# Mutating a minibinder against a bacterial Type I restriction enzyme R protein N-terminal domain-containing protein

Target sequence: MPTEADARIVIDQLLREAGRDITNKAQVSTEEPAADGRADYLLKNSRAQPLAVIEAKRFAVDPYSAKEQAKAYAVSLGVPFVLLSNGQEHYF

Starting binder: RITFENELFKNKNGEYQKVAEEDILFIFKLLAIIAKSVVPKKDFEKFLKEAINTADIILKNYYKGDKKKLKKKIKKLIKKILGLPQ

Every structure and outcome here comes from computational prediction, and no affinity has been measured.

## Round 1: p.Arg1Leu and p.Lys12Trp

The binder's Arg1, on its opening strand, makes backbone hydrogen bonds with target Gln88 and His90. Its loop residue Lys12 grazes target Val75 and Ser76. Is predicted binding diminished in the p.Arg1Leu, p.Lys12Trp variant?

No, it is undiminished, but no better, so the starting binder remains the working design. Leu1 keeps the hydrogen bonds, which need no particular side chain, and Trp12 finds no lasting contact.

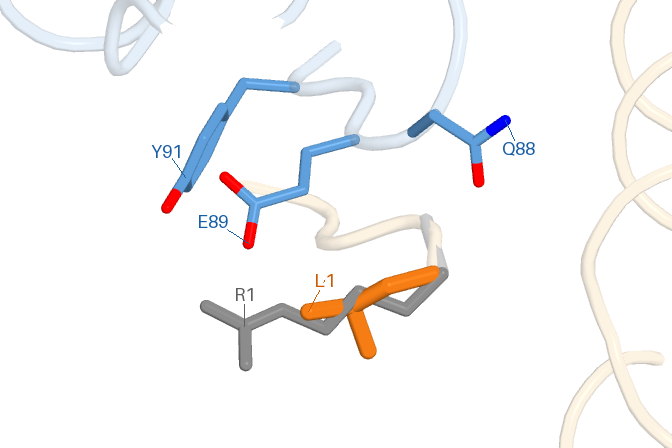
The p.Arg1Leu site near target Gln88, Glu89 and Tyr91, with the old side chain gray, the new one orange and target residues blue. In every panel, a dashed line is a polar contact in that particular model; the text goes by what most predictions agree on, which may be fewer bonds.

## Round 2: p.Ile34Val

Ile34, in the binder's first helix, rests against target Leu14, Leu83 and His90. Should we expect p.Ile34Val to boost binding?

No, expect no change, and the working design keeps isoleucine. Valine, one carbon smaller, holds on to His90 but loses both leucines, suggesting that those contacts add little at this stage.

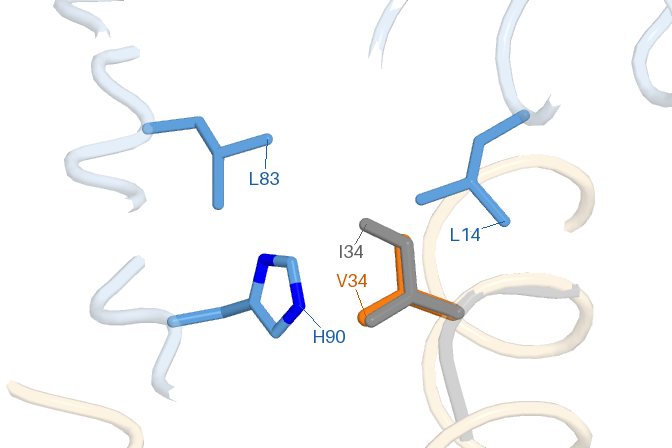
The p.Ile34Val site with target Leu14, Leu83 and His90.

## Round 3: p.Phe4Tyr and p.Ile33Val

The binder's strand residue Phe4 lies against target Phe92, and Ile33 in its first helix meets target Glu17 and Ala18. Which is predicted to bind more tightly, the double mutant or the working design?

Neither; they look equivalent, and the mutations are dropped. Tyr4 preserves the aromatic contact. Val33 keeps both partners and adds target Leu14, while binder Ile2 slips off target His90. These conservative swaps seem to leave the overall fit much as it was.

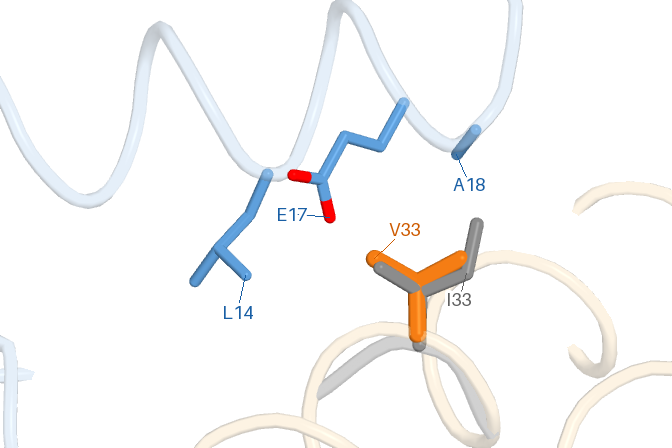
The p.Ile33Val site with target Leu14, Glu17 and Ala18.

## Round 4: p.Thr3Ile and p.Leu30Phe

Thr3 in the binder's strand pairs its backbone with target His90 and Phe92 and leans on Tyr91. Leu30, in the first helix, touches target Leu14, Leu15 and Ala18. If we introduce p.Thr3Ile and p.Leu30Phe, should we expect the binder to improve?

Yes, a large improvement is predicted, and both mutations enter the working design. Ile3 keeps the same contacts with a greasier side chain. Phe30 retains the old partners and also reaches target Ile54 and Leu83. The ring plausibly fills a hydrophobic pocket more completely, though this round cannot separate the two mutations.

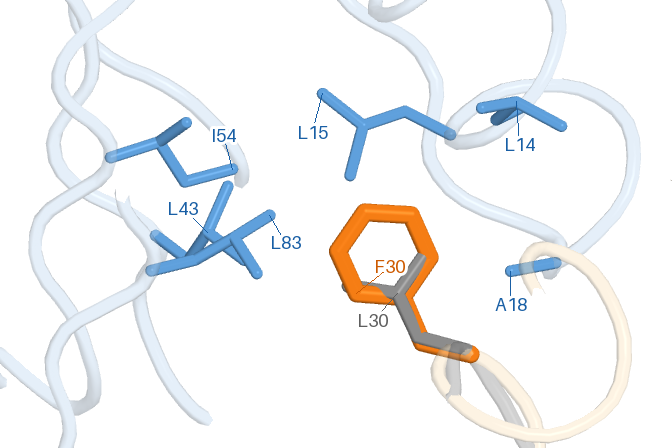
The p.Leu30Phe site with target Leu14, Leu15, Ala18, Leu43, Ile54 and Leu83.

## Round 5: p.Glu22Arg and p.Lys29Arg

In the binder's first helix, Glu22 now only brushes target Ser46, and Lys29 rests on target Ala18. Does changing both to arginine raise predicted binding?

It doesn't; the prediction is flat, and neither is kept. Arg22 hydrogen bonds to Ser46, and Arg29 stays on Ala18. The new bond may earn little because water competes for the same polar groups.

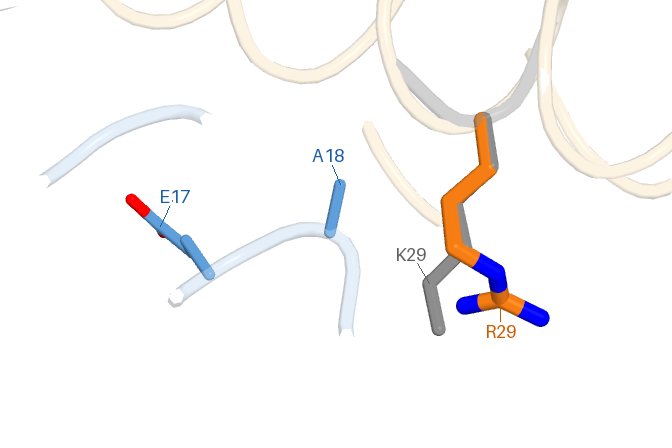
The p.Lys29Arg site with target Glu17 and Ala18.

## Round 6: p.Asn13Gly

Asn13 sits in the loop after the binder's strand and has no stable contact with the target. Is predicted binding diminished in the p.Asn13Gly variant?

No, it is enhanced, and Gly13 joins the working design. Glycine makes no lasting contact either, but the loop rearranges. Binder Leu8 settles onto target Val82 and Phe92, while binder Phe9 leaves target Lys71 and Val82. Binder Glu7 gains a salt bridge to target Lys67 and stops packing against Lys71. Glycine permits backbone angles that other residues find difficult, which may let the loop seat better.

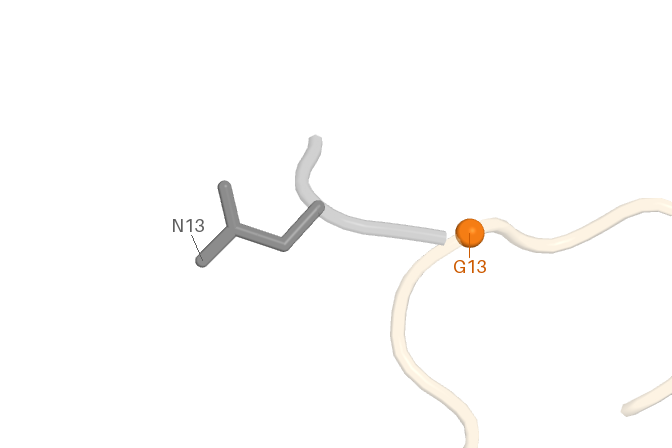
The p.Asn13Gly site, with the old binder laid onto the new pose and no target residue near enough to draw.

## Round 7: p.Leu8Ile and p.Ile33Val

The binder's loop residue Leu8 now contacts target Val82 and Phe92, and its helical Ile33 touches target Leu14, Glu17 and Ala18. Should we expect p.Leu8Ile with p.Ile33Val to boost binding?

No, expect a decline; the working design stands. Val33 keeps its partners, but Ile8 loses its hold, and binder Phe9 moves onto target Lys71, Pro80 and Val82. Isoleucine branches closer to the backbone than leucine and may fit this spot poorly. That is the likelier cause, although it is not tested alone.

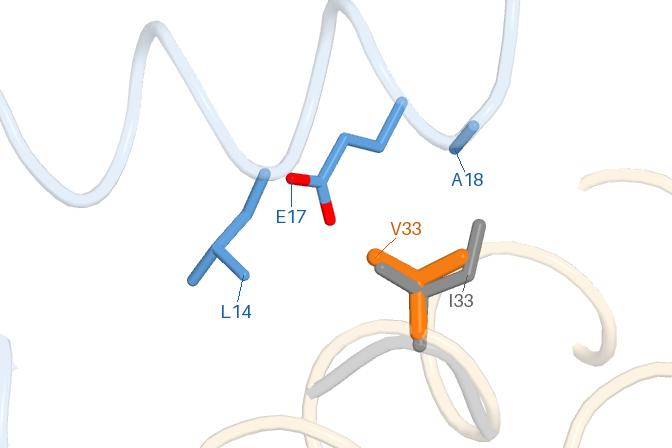
The p.Ile33Val site beside target Leu14, Glu17 and Ala18.

## Round 8: p.Ile2His

Ile2, in the binder's strand, lies against target His90. Which should bind more tightly, the p.Ile2His variant or the working design?

The working design, by a wide predicted margin, so Ile2 stays. His2 still touches His90, but binder Leu8 leaves target Val82 and Phe92, and binder Phe9 returns to target Lys71 and Val82. Isoleucine is hydrophobic and favors strands, so a polar ring in its place may unsettle both the strand and the loop beyond it.

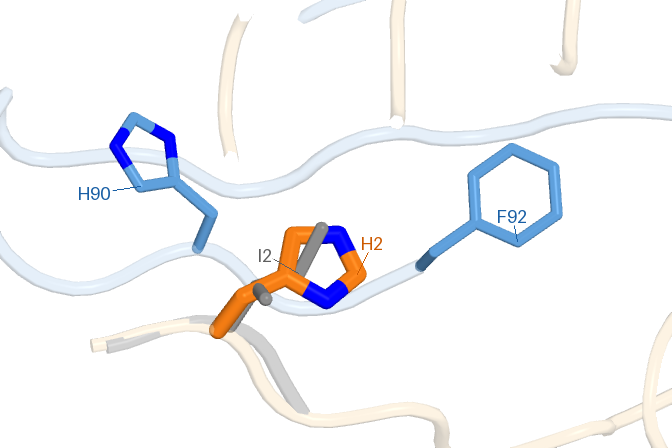
The p.Ile2His site with target His90 and Phe92.

## Round 9: p.Glu7Asn and p.Leu31Arg

Glu7 in the binder's loop forms salt bridges with target Lys67 and Lys71, and Leu31 in its first helix meets target Phe92. If we introduce p.Glu7Asn and p.Leu31Arg, should we expect an improvement?

No, no meaningful change is predicted, and neither is carried forward. Asn7 merely skims Lys67, so the salt bridges appear dispensable. Arg31 still meets Phe92, probably through its flexible hydrocarbon stem. Binder Leu8 comes away from the target, perhaps offset by binder Phe9 reaching target Lys71 and Ala74 and binder Ile2 reaching Phe92.

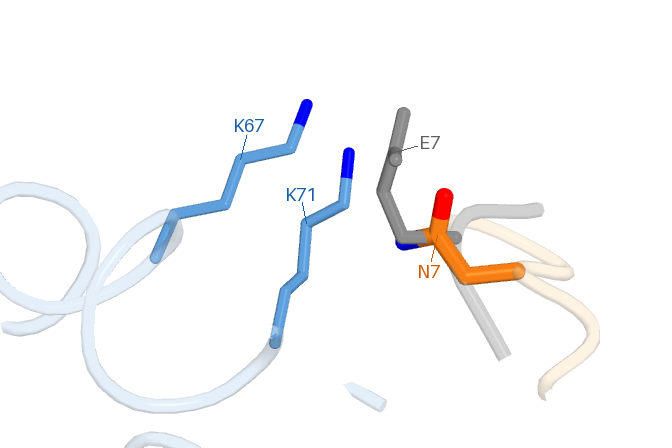
The p.Glu7Asn site with target Lys67 and Lys71.

## Round 10: p.Arg1Glu and p.Phe4Trp

On the binder's strand, Arg1 pairs its backbone with target Gln88 and His90, and Phe4 contacts target Phe92. Do p.Arg1Glu and p.Phe4Trp together raise predicted binding?

They don't; they lower it sharply and are discarded. Glu1 keeps the backbone bonds but puts a negative charge beside target Glu89. Trp4 still touches Phe92, while binder Ile2 and Leu8 lose their contacts. Leucine at position 1 and tyrosine at position 4 were tolerated earlier, so charge repulsion, tryptophan's extra bulk or both could be responsible.

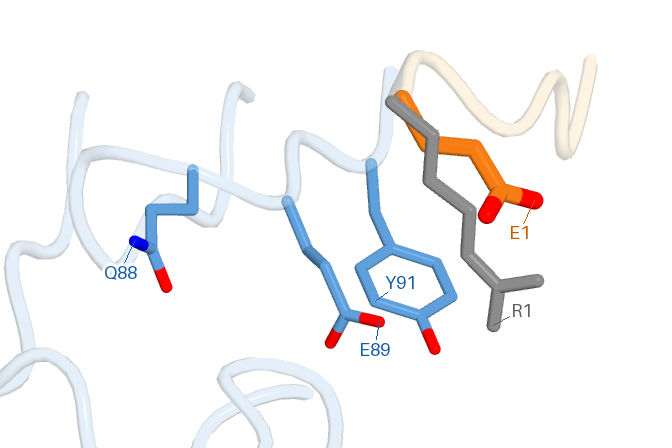
The p.Arg1Glu site with target Gln88, Glu89 and Tyr91.

## Round 11: p.Leu8Lys and p.Phe26Leu

The binder's Leu8 sits on target Val82 and Phe92, and Phe26 in its first helix covers target Ala18, Arg20 and Leu43. Is predicted binding diminished with p.Leu8Lys and p.Phe26Leu?

Yes, greatly, and the working design is unchanged. Lys8 makes no stable contact, and Leu26 only grazes target Ala18, Arg20, Lys44, Asn45 and Leu51. A charged side chain is a poor match for the first patch, and leucine is probably too small for the second. Their shares of the loss cannot be separated.

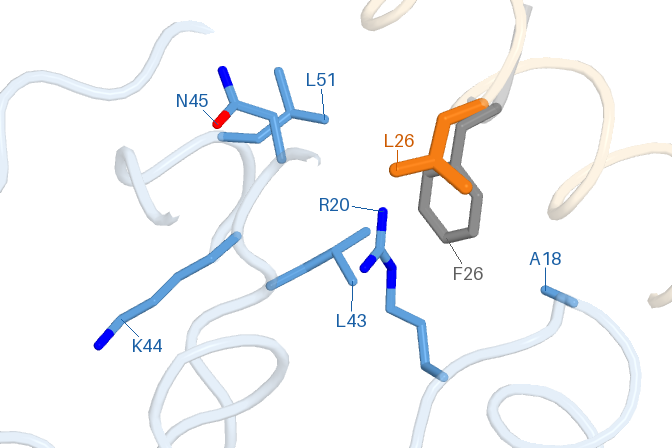
The p.Phe26Leu site with target Ala18, Arg20, Leu43, Lys44, Asn45 and Leu51.

## Round 12: p.Glu5Val

Glu5 in the binder's strand lies against target Tyr64, hydrogen bonds to it, and pairs its backbone with target Phe92. Should we expect p.Glu5Val to boost binding?

No, expect no change, so Glu5 remains. Valine gives up the bond to Tyr64 but preserves the packing and backbone pairing, which seem to matter more here.

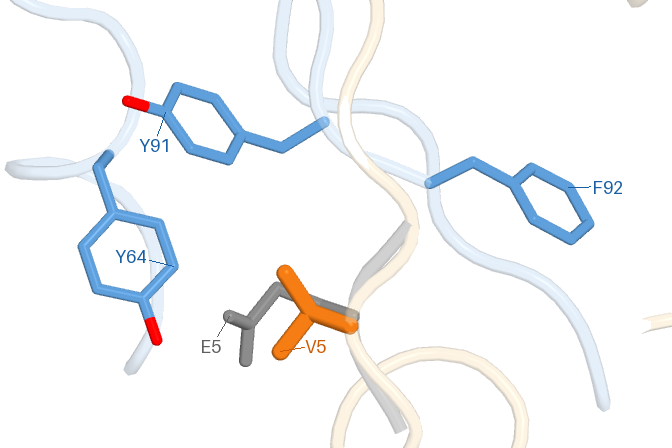
The p.Glu5Val site with target Tyr64, Tyr91 and Phe92.

## Round 13: p.Leu31Phe and p.Ile34Leu

Along the binder's first helix, Leu31 touches target Phe92, and Ile34 touches target Leu83 and His90. Which is expected to bind more tightly, the double mutant or the working design?

The working design, by far, and it is retained. Phe31 stays on Phe92, and Leu34 trades Leu83 for target Leu14. Elsewhere, binder Phe30 loses target Ile54, binder Val38 loses His90, and binder Leu8 loses Phe92. The new shapes may nudge the helix out of its best position.

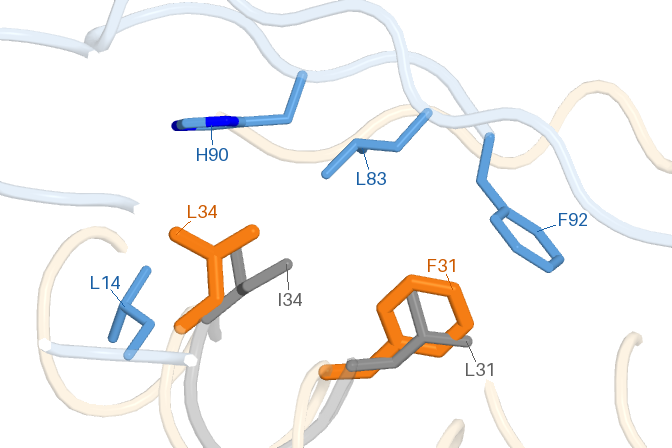
The p.Leu31Phe and p.Ile34Leu sites with target Leu14, Leu83, His90 and Phe92.

## Round 14: p.Phe9Leu and p.Val38Thr

Phe9 in the binder's loop has no lasting target contact in the working design, and Val38 in its first helix rests on target His90. If we introduce p.Phe9Leu and p.Val38Thr, should we expect an improvement?

Yes, an improvement is predicted, and both are adopted. Leu9 reaches target Phe92, and Thr38 hydrogen bonds to the backbone of target Gln88. Binder Tyr62 also picks up target Phe81. Leucine may tuck in where the larger ring did not, while threonine offers a hydroxyl on a valine-sized frame. Either could account for the gain.

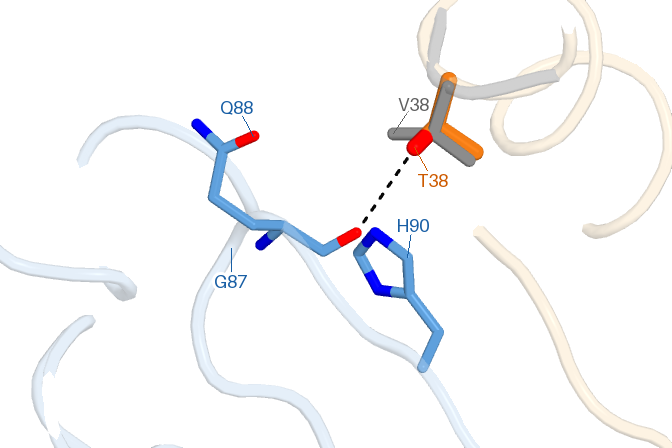
The p.Val38Thr site with target Gly87, Gln88 and His90.

## Round 15: p.Asp23Asn and p.Ile34Trp

In the binder's first helix, Asp23 contacts target Asn45 and Leu51, and Ile34 contacts target Leu83 and His90. Do p.Asp23Asn and p.Ile34Trp raise predicted binding?

They don't; it falls steeply, and both are left behind. The complex cannot be modelled reliably, so there are no trustworthy new contacts to read. Tryptophan may simply be too big for a site that suits isoleucine and tolerated valine, but losing the charge of Asp23 could also matter.

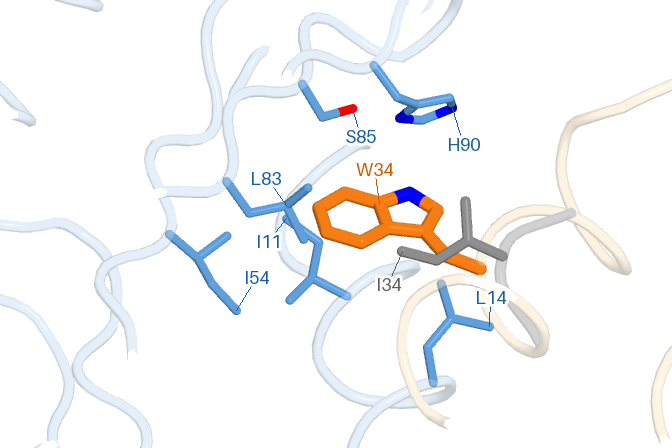
The p.Ile34Trp site with target Ile11, Leu14, Ile54, Leu83, Ser85 and His90.

## Round 16: p.Glu22Thr and p.Leu31Phe

Again in the binder's first helix, Glu22 lightly touches target Ser46, and Leu31 lies against target Phe92. Is predicted binding diminished with p.Glu22Thr and p.Leu31Phe?

Yes, substantially, so neither is kept. Thr22 has no stable contact. Phe31 still meets Phe92, but binder Leu8 loses target Leu84, Tyr91 and Phe92. Both variants carrying Phe31 fare badly, whereas Arg31 was tolerated. This suggests that a rigid ring crowds the site where a flexible chain can adapt, though Phe31 is never tested alone.

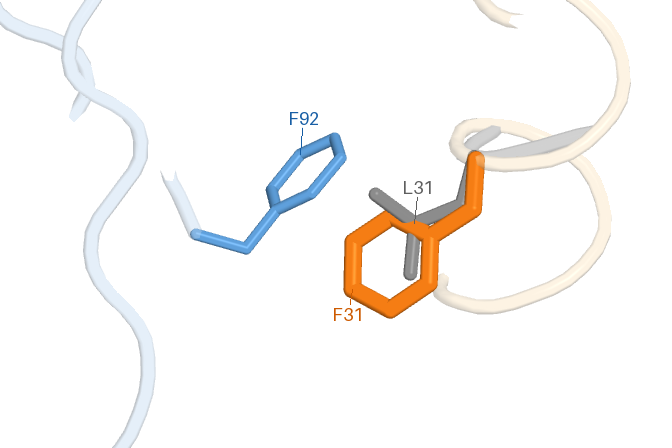
The p.Leu31Phe site with target Phe92.

## Round 17: p.Phe30Leu

The binder's Phe30 nestles among target Leu14, Leu15, Ala18, Ile54 and Leu83. Should we expect p.Phe30Leu, which restores the starting residue, to boost binding?

No, expect a large decline; Phe30 stays. Leucine falls short of Ile54 and Leu83. Binder Leu8 also loses target Tyr91 and Phe92, and binder Thr38 loses its bond to target Gln88. New polar contacts from binder Glu5 to target Tyr64 and Lys67 do not compensate. This lone mutation shows that the prediction depends on Phe30, probably because the ring fills the pocket and steadies the rest of the interface.

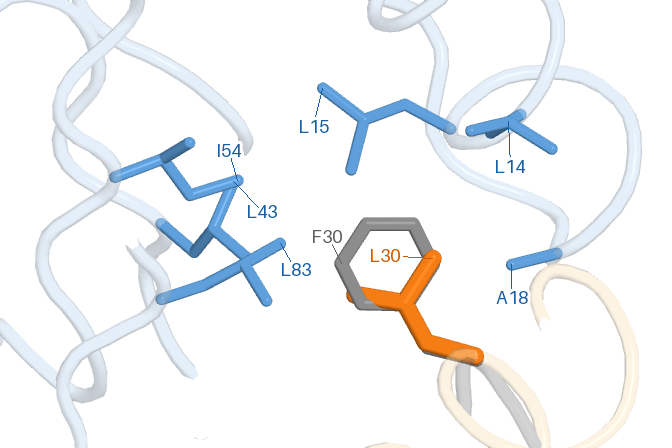
The p.Phe30Leu site with target Leu14, Leu15, Ala18, Leu43, Ile54 and Leu83.

## The resulting design

The best design is the one from round 14, carrying p.Thr3Ile, p.Phe9Leu, p.Asn13Gly, p.Leu30Phe and p.Val38Thr. Its interface is modelled with confidence, and it is predicted to bind far better than the starting binder.

Final sequence: RIIFENELLKNKGGEYQKVAEEDILFIFKFLAIIAKSTVPKKDFEKFLKEAINTADIILKNYYKGDKKKLKKKIKKLIKKILGLPQ

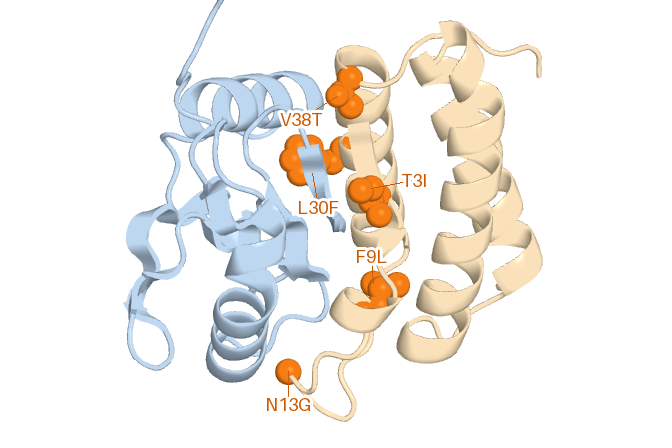
The whole final complex, with the target pale blue, the binder pale orange and side chains that differ from the start as orange spheres.

## What this target wants from a binder

The predictions favor a strand that pairs its backbone with target Gln88, His90 and Phe92, alongside a helix that covers the neighboring hydrophobic surface. On the helix, the best-supported choice is Phe30, reaching target Ile54 and Leu83. The favored design surrounds it with aromatic Phe26, medium-sized aliphatic residues at binder positions 27, 31 and 34, and Thr38 bonding to the target's backbone.

On the strand, the predictions favor Ile2, with Ile3 and Phe4 following it. In the loop, they favor Gly13, with Leu8 and Leu9 lying against target Phe92. Changes to the polar contacts of binder positions 5, 7 and 22 can pass with little predicted effect.

The clearest things to avoid are histidine at binder position 2 and leucine at 30. Judging from paired mutations, the predictions also caution against an acid at 1, tryptophan at 4, isoleucine or lysine at 8, a smaller residue at 26, phenylalanine at 31, and leucine or tryptophan at 34.